# Mutating an antibody Fv against an ArsR-type helix-turn-helix protein

The surface that this antibody covered was a largely polar patch of helices and loops on an HTH arsR-type domain-containing protein from Bacillota. Serine and glutamine residues formed its centre. On one side, arginine and lysine faced the light chain, and on the other, a glutamate and a cluster of cysteine, tryptophan and methionine faced the heavy chain.

Target sequence: MEIVDVLKALADETRVRILNLLHREPLCVCDLETVLRISQSNASRHVTKLKTAKLLIGEKQAQWVYYRVDEKTLEQYSFLKELLAREISNHPKCRMDVERLKKYRDSGGNCEHMVKITDD

Starting Fv: VH: QVQLVQSGAEVKKPGASVKVSCKGSGYTFTGYLLHWVRQAPGQRLEWIGEINPYRGRAYYNQKFKGRVTLTVDISASTAYMELSSLRSEDTAVYYCARDLDFADDDRDIYVWGQGTLVTVSS VL: DVVMTQSPLSLPVTPGEPASISCRSSQSLLDFGDDDFLNWYLQKPGQSPQLLIYGASNRASGVPDRFSGSGSGTDFTLKISRVEAEDVGVYYCMQTLGDVQTFGQGTKVEIK

The two are predicted to dock like this:
């Protein structure tokens, strides 16, 4: 895996937001749609691009594929850990995404039970 | 072979509703998003929305939100588009269509139904 | 919404001649590290649209070599190296960037 492929995959706001959420916990595409408030087709293509760059791993559990950050890639490119921990996690949009994720989970949201999240 | 077969032409009066069906065959129906697109006479193609057949979850073009409902019947491998409060401007051919790739992948609309003409006239 | 603008809107051709269709978007469709968010479709007379090109430059399965897509960002081109009679119809570009997909006006290719 070339470092340039990793950097290109990170050069998109939606992919950065997805990576930030998946750094915290495994999520399926339906979770990402809800938390990020984007269409399924938009979420799934960005997940695929991150997977192709080896930034994500997918794991099937029952009928769902859950995605998480590929830890081998974080070990190989240690700057990614710092990027996620400092720059990405502190970005206002990424902090709002994490707050929406918490609200989603607190309301019982998951891949089997979708819930709506209101911004209030 | 992958096929999307739509219901027949409809003639409706203004204010009525129409429900167009789209039956998928030759593939795992729940594995692909379905899109709905329309084309009024002499006009460009216009994307209406998409639906995940497994979850029954839809995402709509805001232009149609409030008037359009996308649903599925998994057991019949059939999707439905219902458009309410019809106007003469809604006269169009309505298409259902499926993505190119298997499962959750992409927006490369590839397999199209034959189209359903909906005519709205008084 | 992303506005897609095609030119020309009408393109009369002689069989065997090349043809070129332009598509411009109101926003950049560039994706660093992957193909641009742009597809091309052909709608032959009396038929449903069919996918020709995805990701700006990749031919869909079964599409002849005479079709090629190029461009990046906001400016894209579909070329037909040698137009055949079966290539008549309306060509559309479609952006895949946003949550709402939008099409160009269409370019009608017809035999003169």
């Amino acid at each position: 895996m070339e470092i340039v492929d990793v950097l290109k995959a990170l050069a998109d706001e939606t992919r950065v937001r997805i990576l930030n959420l998946l750094h915290r916990e495994p999520l399926c595409v339906c979770d990402l749609e809800t938390v990020l408030r984007i269409s399924q087709s938009n979420a799934s293509r960005h997940v695929t691009k991150l997977k192709t760059a080896k930034l994500l791993i997918g794991e099937k559990q029952a009928q769902w594929v859950y995605y998480r950050v590929d830890e081998k890639t974080l070990e190989q490119y240690s700057f990614l850990k710092e990027l996620l921990a400092r720059e990405i996690s502190n970005h206002p949009k990424c902090r709002m995404d994490v707050e929406r994720l918490k609200k989603y989970r607190d309301s019982g949201g998951n891949c089997e039970h979708m819930v709506k999240i209101t911004d209030d | 072979q992958v096929q999307l077969v739509q219901s027949g032409a409809e003639v409706k009066k203004p204010g009525a509703s129409v429900k167009v069906s789209c039956k998928g065959s030759g593939y795992t129906f729940t594995g692909y998003l379905l899109h709905w697109v329309r084309q009024a006479p002499g006009q460009r193609l216009e994307w209406i929305g998409e639906i995940n057949p497994y979850r029954g979850r839809a995402y709509y073009n805001q232009k149609f939100k409030g008037r359009v409902t996308l649903t599925v019947d998994i057991s019949a491998s059939t999707a439905y588009m219902e458009l309410s409060s019809l106007r003469s401007e809604d006269t169009a051919v309505y298409y259902c269509a499926r993505d190119l790739d298997f499962a959750d992948d992409d927006r490369d609309i590839y397999v199209w139904g034959q189209g359903t003409l909906v005519t709205v006239s008084s | 919404d992303v506005v897609m603008t095609q030119s020309p809107l009408s393109l009369p051709v002689t069989p065997g001649e090349p043809a070129s269709i332009s598509c411009r978007s109101s926003q950049s469709l560039l994706d660093f590290g992957d193909d641009d968010f742009l597809n091309w479709y052909l709608q032959k007379p009396g038929q449903s649209p069919q996918l020709l090109i995805y990701g700006a430059s990749n031919r869909a399965s079964g599409v002849p070599d005479r079709f090629s897509g190029s461009g990046s960002g906001t400016d894209f081109t579909l070329k037909i190296s040698r137009v055949e009679a079966e290539d008549v119809g309306v060509y559309y570009c479609m952006q895949t960037l946003g949550d709402v997909q939008t099409f160009g006006q269409g370019t009608k290719v017809e035999i003169k």

Residues are numbered sequentially along each chain, without an antibody numbering scheme. All structures here were predicted by computer, and every outcome was calculated from the modelled interface rather than measured. Each mutant was built on and compared with the parent, meaning the best design up to that point.

## 1. Heavy-chain p.Glu50Met

Heavy-chain p.Glu50Met was expected to hurt binding greatly. In the parent, this CDR-H2 glutamate hydrogen-bonded to the backbone of target Gln40 and Ser41, and to the Ser41 side chain. Methionine has similar reach but no carboxylate to accept those bonds, which probably explains why the mutant could not be placed reliably on the target. Glutamate stayed.

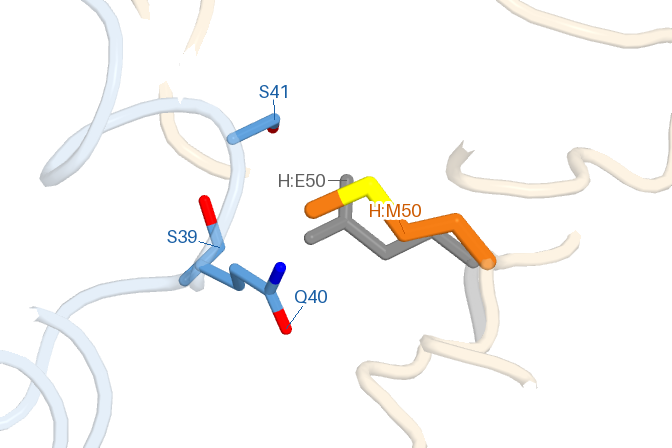
Heavy-chain p.Glu50Met laid onto the parent's pose, with the old side chain in gray, the new one in orange and target Ser39, Gln40 and Ser41 in blue. Only one of the repeated predictions is pictured each time, with dashes for its possible hydrogen bonds; some don't hold up in repeat predictions, and the text doesn't count them.

## 2. Heavy-chain p.Tyr59Glu

Also in CDR-H2, heavy-chain p.Tyr59Glu was expected to hurt badly and was dropped. The tyrosine had rested against target Ser39, a loop residue, whereas the mutant gave no trustworthy arrangement of the complex. Glutamate exchanges a broad ring for a charge that is costly to bury, and either change could have been responsible.

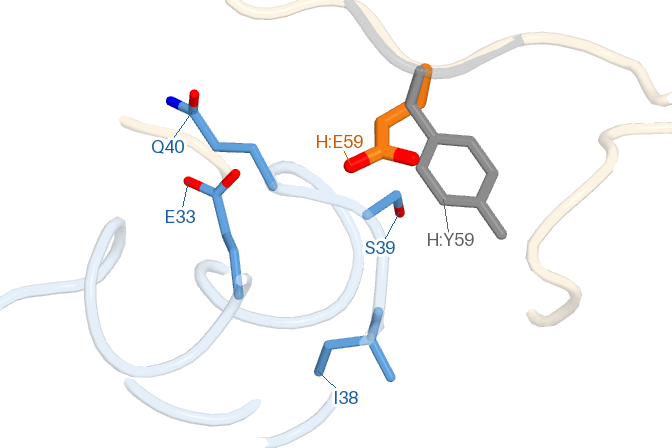
Heavy-chain p.Tyr59Glu laid onto the parent's pose, beside target Glu33, Ile38, Ser39 and Gln40.

## 3. Heavy-chain p.Tyr59Asn

Heavy-chain p.Tyr59Asn put an uncharged amide at the same position and was expected to hurt severely. Its position on the target was again uncertain. Because asparagine is neutral, charge alone could not account for both results, and losing the ring against target Ser39 was the likelier shared cause. The parent was unchanged.

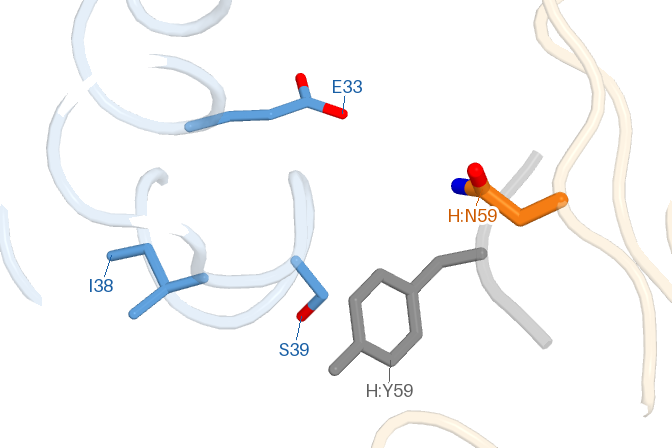
Heavy-chain p.Tyr59Asn with target Glu33, Ile38 and Ser39.

## 4. Heavy-chain p.Leu33Gln

In CDR-H1, heavy-chain p.Leu33Gln was expected to hurt a great deal. Leucine had lain against target Gln40 and Ser41, and no dependable complex emerged with glutamine. A nonpolar side chain can suit polar neighbours, and this one may have sheltered the hydrogen bonds of heavy-chain Glu50 from water. The starting design remained the parent.

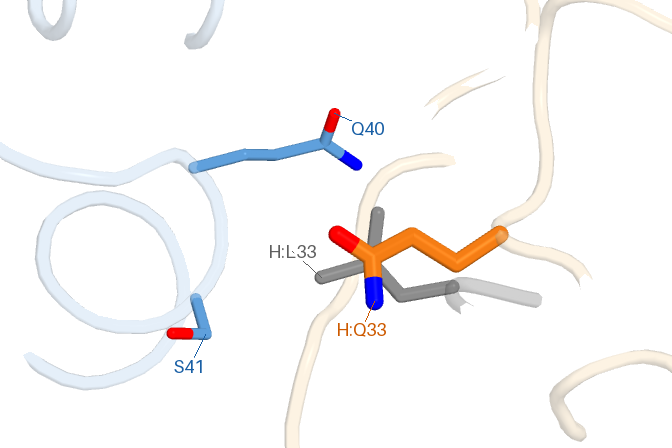
Heavy-chain p.Leu33Gln next to target Gln40 and Ser41.

## 5. Light-chain p.Gly33Phe + p.Phe37Tyr

Light-chain p.Gly33Phe + p.Phe37Tyr, both in CDR-L1, was expected to help. Glycine had only grazed target Lys8, but phenylalanine spread across target Asp5, Lys8, Ala9, Lys49, Thr52 and Ala53. Alanine methyl groups and the hydrocarbon stems of lysines can make a good bed for a ring, even on a charged surface. Light-chain Tyr37 kept its predecessor's packing against target Arg45 and Lys49.

The added packing offered a plausible explanation, although neither mutation was tested alone. Both were carried forward.

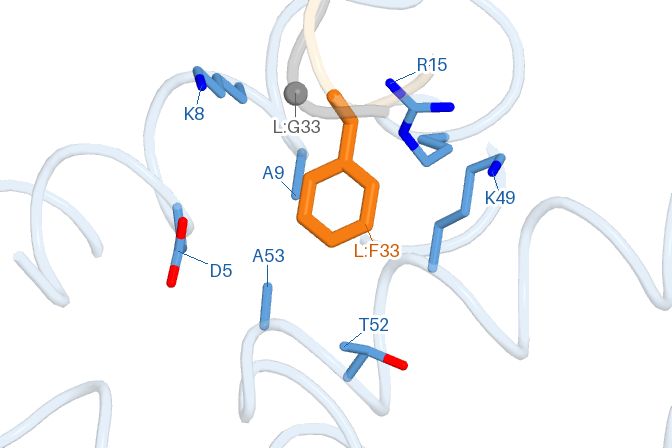
Light-chain p.Gly33Phe among target Asp5, Lys8, Ala9, Arg15, Lys49, Thr52 and Ala53.

## 6. Light-chain p.Asp34Ser + p.Tyr37Arg

Together, light-chain p.Asp34Ser + p.Tyr37Arg were expected to hurt greatly. The aspartate had formed a salt bridge with target Lys49, and the tyrosine had leaned on target Arg45 and Lys49. Removing an acid and adding a base beside these positive residues probably made the electrostatics unfavorable. The mutant's placement was too uncertain to confirm this, and neither mutation was kept.

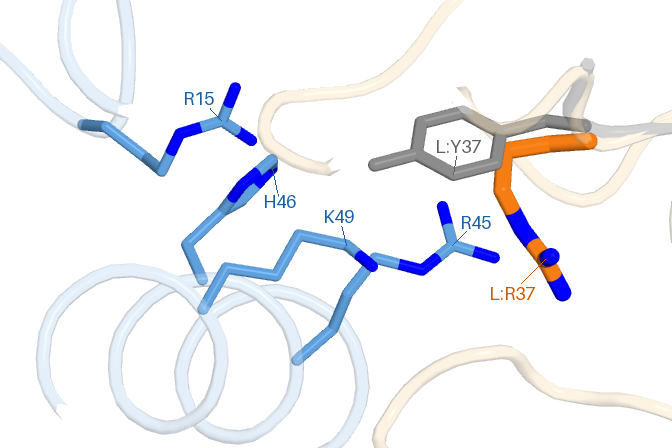
Light-chain p.Tyr37Arg laid onto the parent's pose, near target Arg15, Arg45, His46 and Lys49.

## 7. Light-chain p.Phe33Tyr + p.Asp99Gln

The pair light-chain p.Phe33Tyr + p.Asp99Gln was expected to hurt severely and was discarded. In CDR-L3, the aspartate had touched target Ile38 and hydrogen-bonded to target Asn42 and the Ser39 backbone. Glutamine is longer and uncharged, so it may have fitted that arrangement poorly. Tyrosine, meanwhile, added a hydroxyl to the ring lying against target Lys8, Ala9 and their neighbours. No reliable complex was obtained, and the two effects could not be separated.

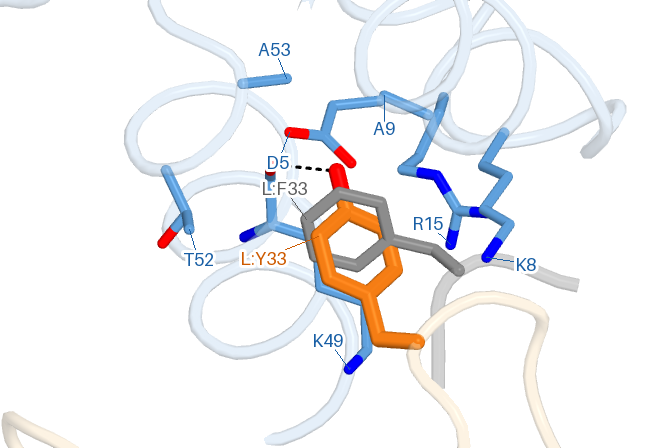
Light-chain p.Phe33Tyr with target residues including Asp5, Lys8, Ala9 and Lys49.

## 8. Heavy-chain p.Leu33Ile + p.Asn52Tyr

Heavy-chain p.Leu33Ile + p.Asn52Tyr was expected to hurt by a wide margin. In the parent, leucine touched target Ser41, while the CDR-H2 asparagine sat against target Gln40 and hydrogen-bonded to it. Isoleucine branches closer to the backbone than leucine, and tyrosine is much bulkier than asparagine, so either could have disturbed a close fit. The model left the mutant's binding arrangement unresolved, and the parent stood.

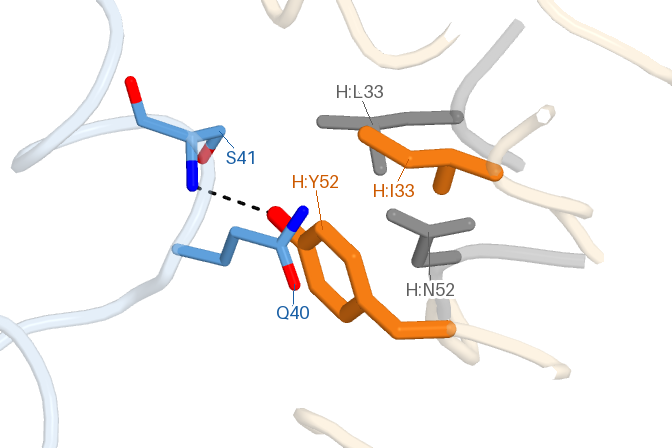
Heavy-chain p.Leu33Ile + p.Asn52Tyr beside target Gln40 and Ser41.

## 9. Light-chain p.Phe32Ser

Back in CDR-L1, light-chain p.Phe32Ser was expected to help. The phenylalanine had made only glancing contact with target Lys8 and Ala11. Serine settled against both and hydrogen-bonded to the target's Lys8 backbone and to its Arg15. A small hydroxyl-bearing residue apparently used these polar groups better than a loosely placed ring could. This mutant became the parent.

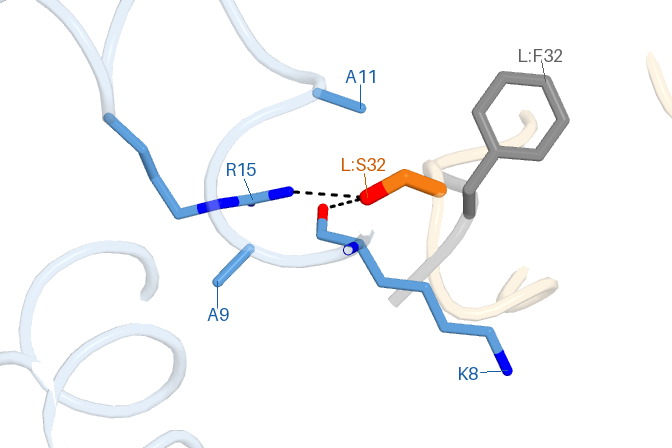
Light-chain p.Phe32Ser with target Lys8, Ala9, Ala11 and Arg15.

## 10. Heavy-chain p.Asp105Tyr + light-chain p.Phe33Tyr

Combining heavy-chain p.Asp105Tyr + light-chain p.Phe33Tyr was expected to hurt. The CDR-H3 aspartate had hydrogen-bonded to target Thr48, whereas its replacement merely brushed target Arg45. On the light chain, tyrosine preserved packing with target Lys8, Ala9 and Lys49 but lost the contact with target Arg15. Either loss could have mattered, as could removing a negative charge near a basic surface. Neither mutation was retained.

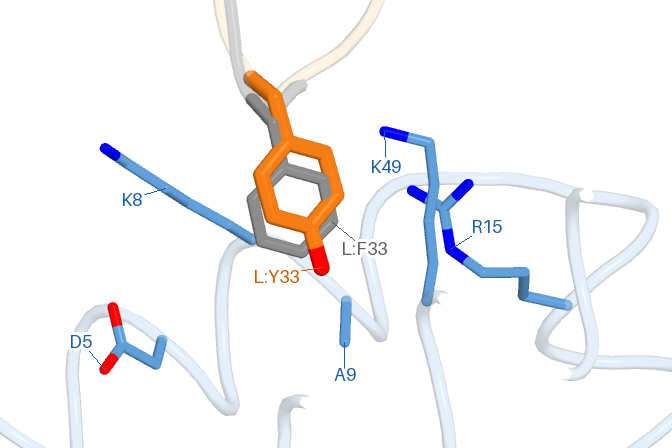
Light-chain p.Phe33Tyr near target Asp5, Lys8, Ala9, Arg15 and Lys49.

## 11. Heavy-chain p.Tyr59Asn

Repeated on the current parent, heavy-chain p.Tyr59Asn was again expected to hurt greatly. Here tyrosine had covered target Ile38 and Ser39. Asparagine kept the Ser39 contact and hydrogen-bonded to the target's Gln40 backbone, but no longer reached Ile38. Elsewhere, heavy-chain Arg57 gained contact with target Met114. These gains seemingly could not replace the ring's packing, showing that an extra hydrogen bond need not improve a design. Tyrosine stayed.

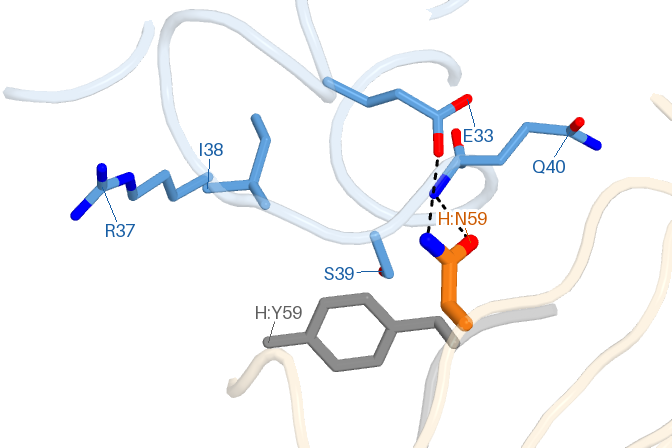
Heavy-chain p.Tyr59Asn with target Glu33, Arg37, Ile38, Ser39 and Gln40.

## 12. Heavy-chain p.Arg55Trp + p.Arg107Leu

Heavy-chain p.Arg55Trp + p.Arg107Leu was expected to make little difference. In CDR-H2, tryptophan lay against target Cys30 and Trp64, as arginine had. In CDR-H3, leucine gave up a hydrogen bond to target Ser41 and contact with target Asn42, but it removed a positive charge close to target Arg45 and packed against both Ser41 and Arg45. Heavy-chain Leu33 also picked up target Gln40. Gains and losses may have cancelled, and the parent was kept.

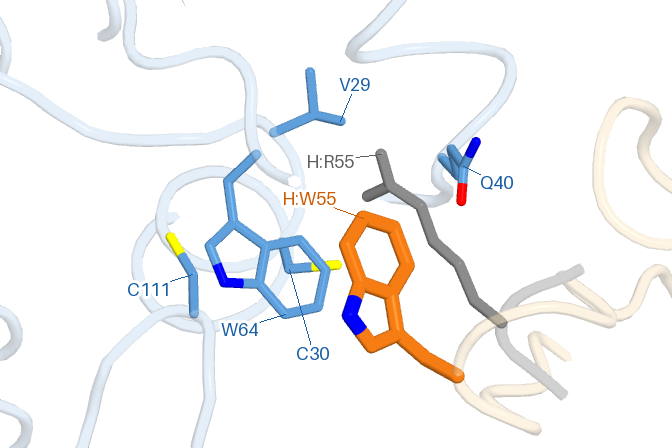
Heavy-chain p.Arg55Trp among target Val29, Cys30, Gln40, Trp64 and Cys111.

## 13. Heavy-chain p.Ile109Leu

The CDR-H3 mutation heavy-chain p.Ile109Leu was expected to help. Neither side chain touched the target consistently, so direct contacts did not explain the result. Elsewhere, heavy-chain Leu33 gained packing with target Gln40, heavy-chain Tyr54 a hydrogen bond to target Gln63, and heavy-chain Asp106 contact with target Ser41. The different branching may have adjusted the loop and the seating of the heavy chain. Leucine was carried forward.

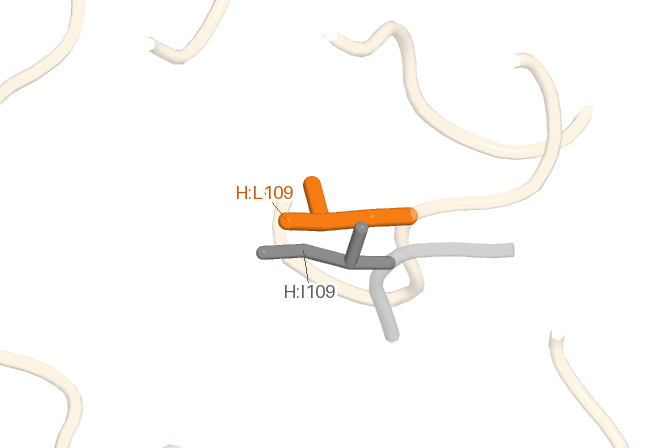
Heavy-chain p.Ile109Leu, with no target residue near enough to be drawn.

## 14. Heavy-chain p.Asp106Leu

Heavy-chain p.Asp106Leu was expected neither to help nor to hurt appreciably. Both side chains rested against target Ser41, suggesting that this CDR-H3 contact did not depend on charge. Heavy-chain Arg107 lost its packing with target Arg45, at no evident net cost. The mutation was not adopted.

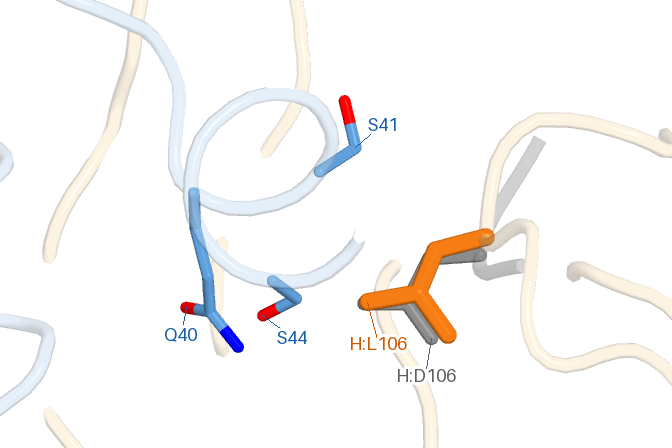
Heavy-chain p.Asp106Leu beside target Gln40, Ser41 and Ser44.

## The final design and what the target wants

The best design was mutant 13, carrying light-chain p.Phe32Ser + p.Gly33Phe + p.Phe37Tyr and heavy-chain p.Ile109Leu. Together these mutations were expected to help greatly relative to the start, although the interface was predicted with only moderate confidence.

Final Fv: VH: QVQLVQSGAEVKKPGASVKVSCKGSGYTFTGYLLHWVRQAPGQRLEWIGEINPYRGRAYYNQKFKGRVTLTVDISASTAYMELSSLRSEDTAVYYCARDLDFADDDRDLYVWGQGTLVTVSS VL: DVVMTQSPLSLPVTPGEPASISCRSSQSLLDSFDDDYLNWYLQKPGQSPQLLIYGASNRASGVPDRFSGSGSGTDFTLKISRVEAEDVGVYYCMQTLGDVQTFGQGTKVEIK

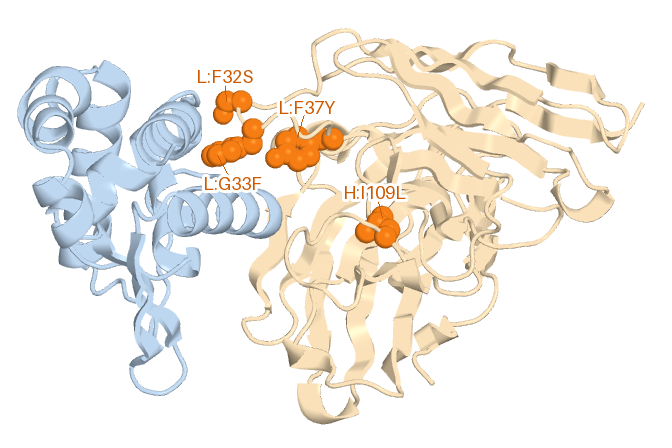
The whole final complex, with the target in pale blue, the Fv in pale orange and side chains that differ from the start as orange spheres.

At the centre, target Ile38 to Asn42, the predictions favored hydrogen-bonding residues flanked by packing residues. Heavy-chain Glu50 and Asn52 and light-chain Asp99 supplied the bonds, while nonpolar Leu33 and aromatic Tyr59 on the heavy chain supplied the packing. The evidence was firmest for heavy-chain Leu33, Glu50 and Tyr59, each of which was mutated alone.

Against target Lys8, Arg15, Arg45 and Lys49, the favored light chain had a small polar residue at position 32 and rings at 33 and 37. Acids complemented this surface: light-chain Asp31 and Asp35 paired with target Lys49, and heavy-chain Asp105 with target Arg45. On the other flank, heavy-chain Arg57 paired with target Glu33, though it was never varied. Leucine was preferred to isoleucine at heavy-chain 109, while heavy-chain 55, 106 and 107 tolerated the hydrophobic replacements tried without clear benefit.

The predictions argued against removing the carboxylate at heavy-chain 50, the ring at heavy-chain 59 or the nonpolar character of heavy-chain 33. More tentatively, since the evidence came from paired mutations, they disfavored tyrosine at light-chain 33, extra bulk at heavy-chain 52, losing the acid at light-chain 99 or heavy-chain 105, and making CDR-L1 more positive beside target Arg45 and Lys49.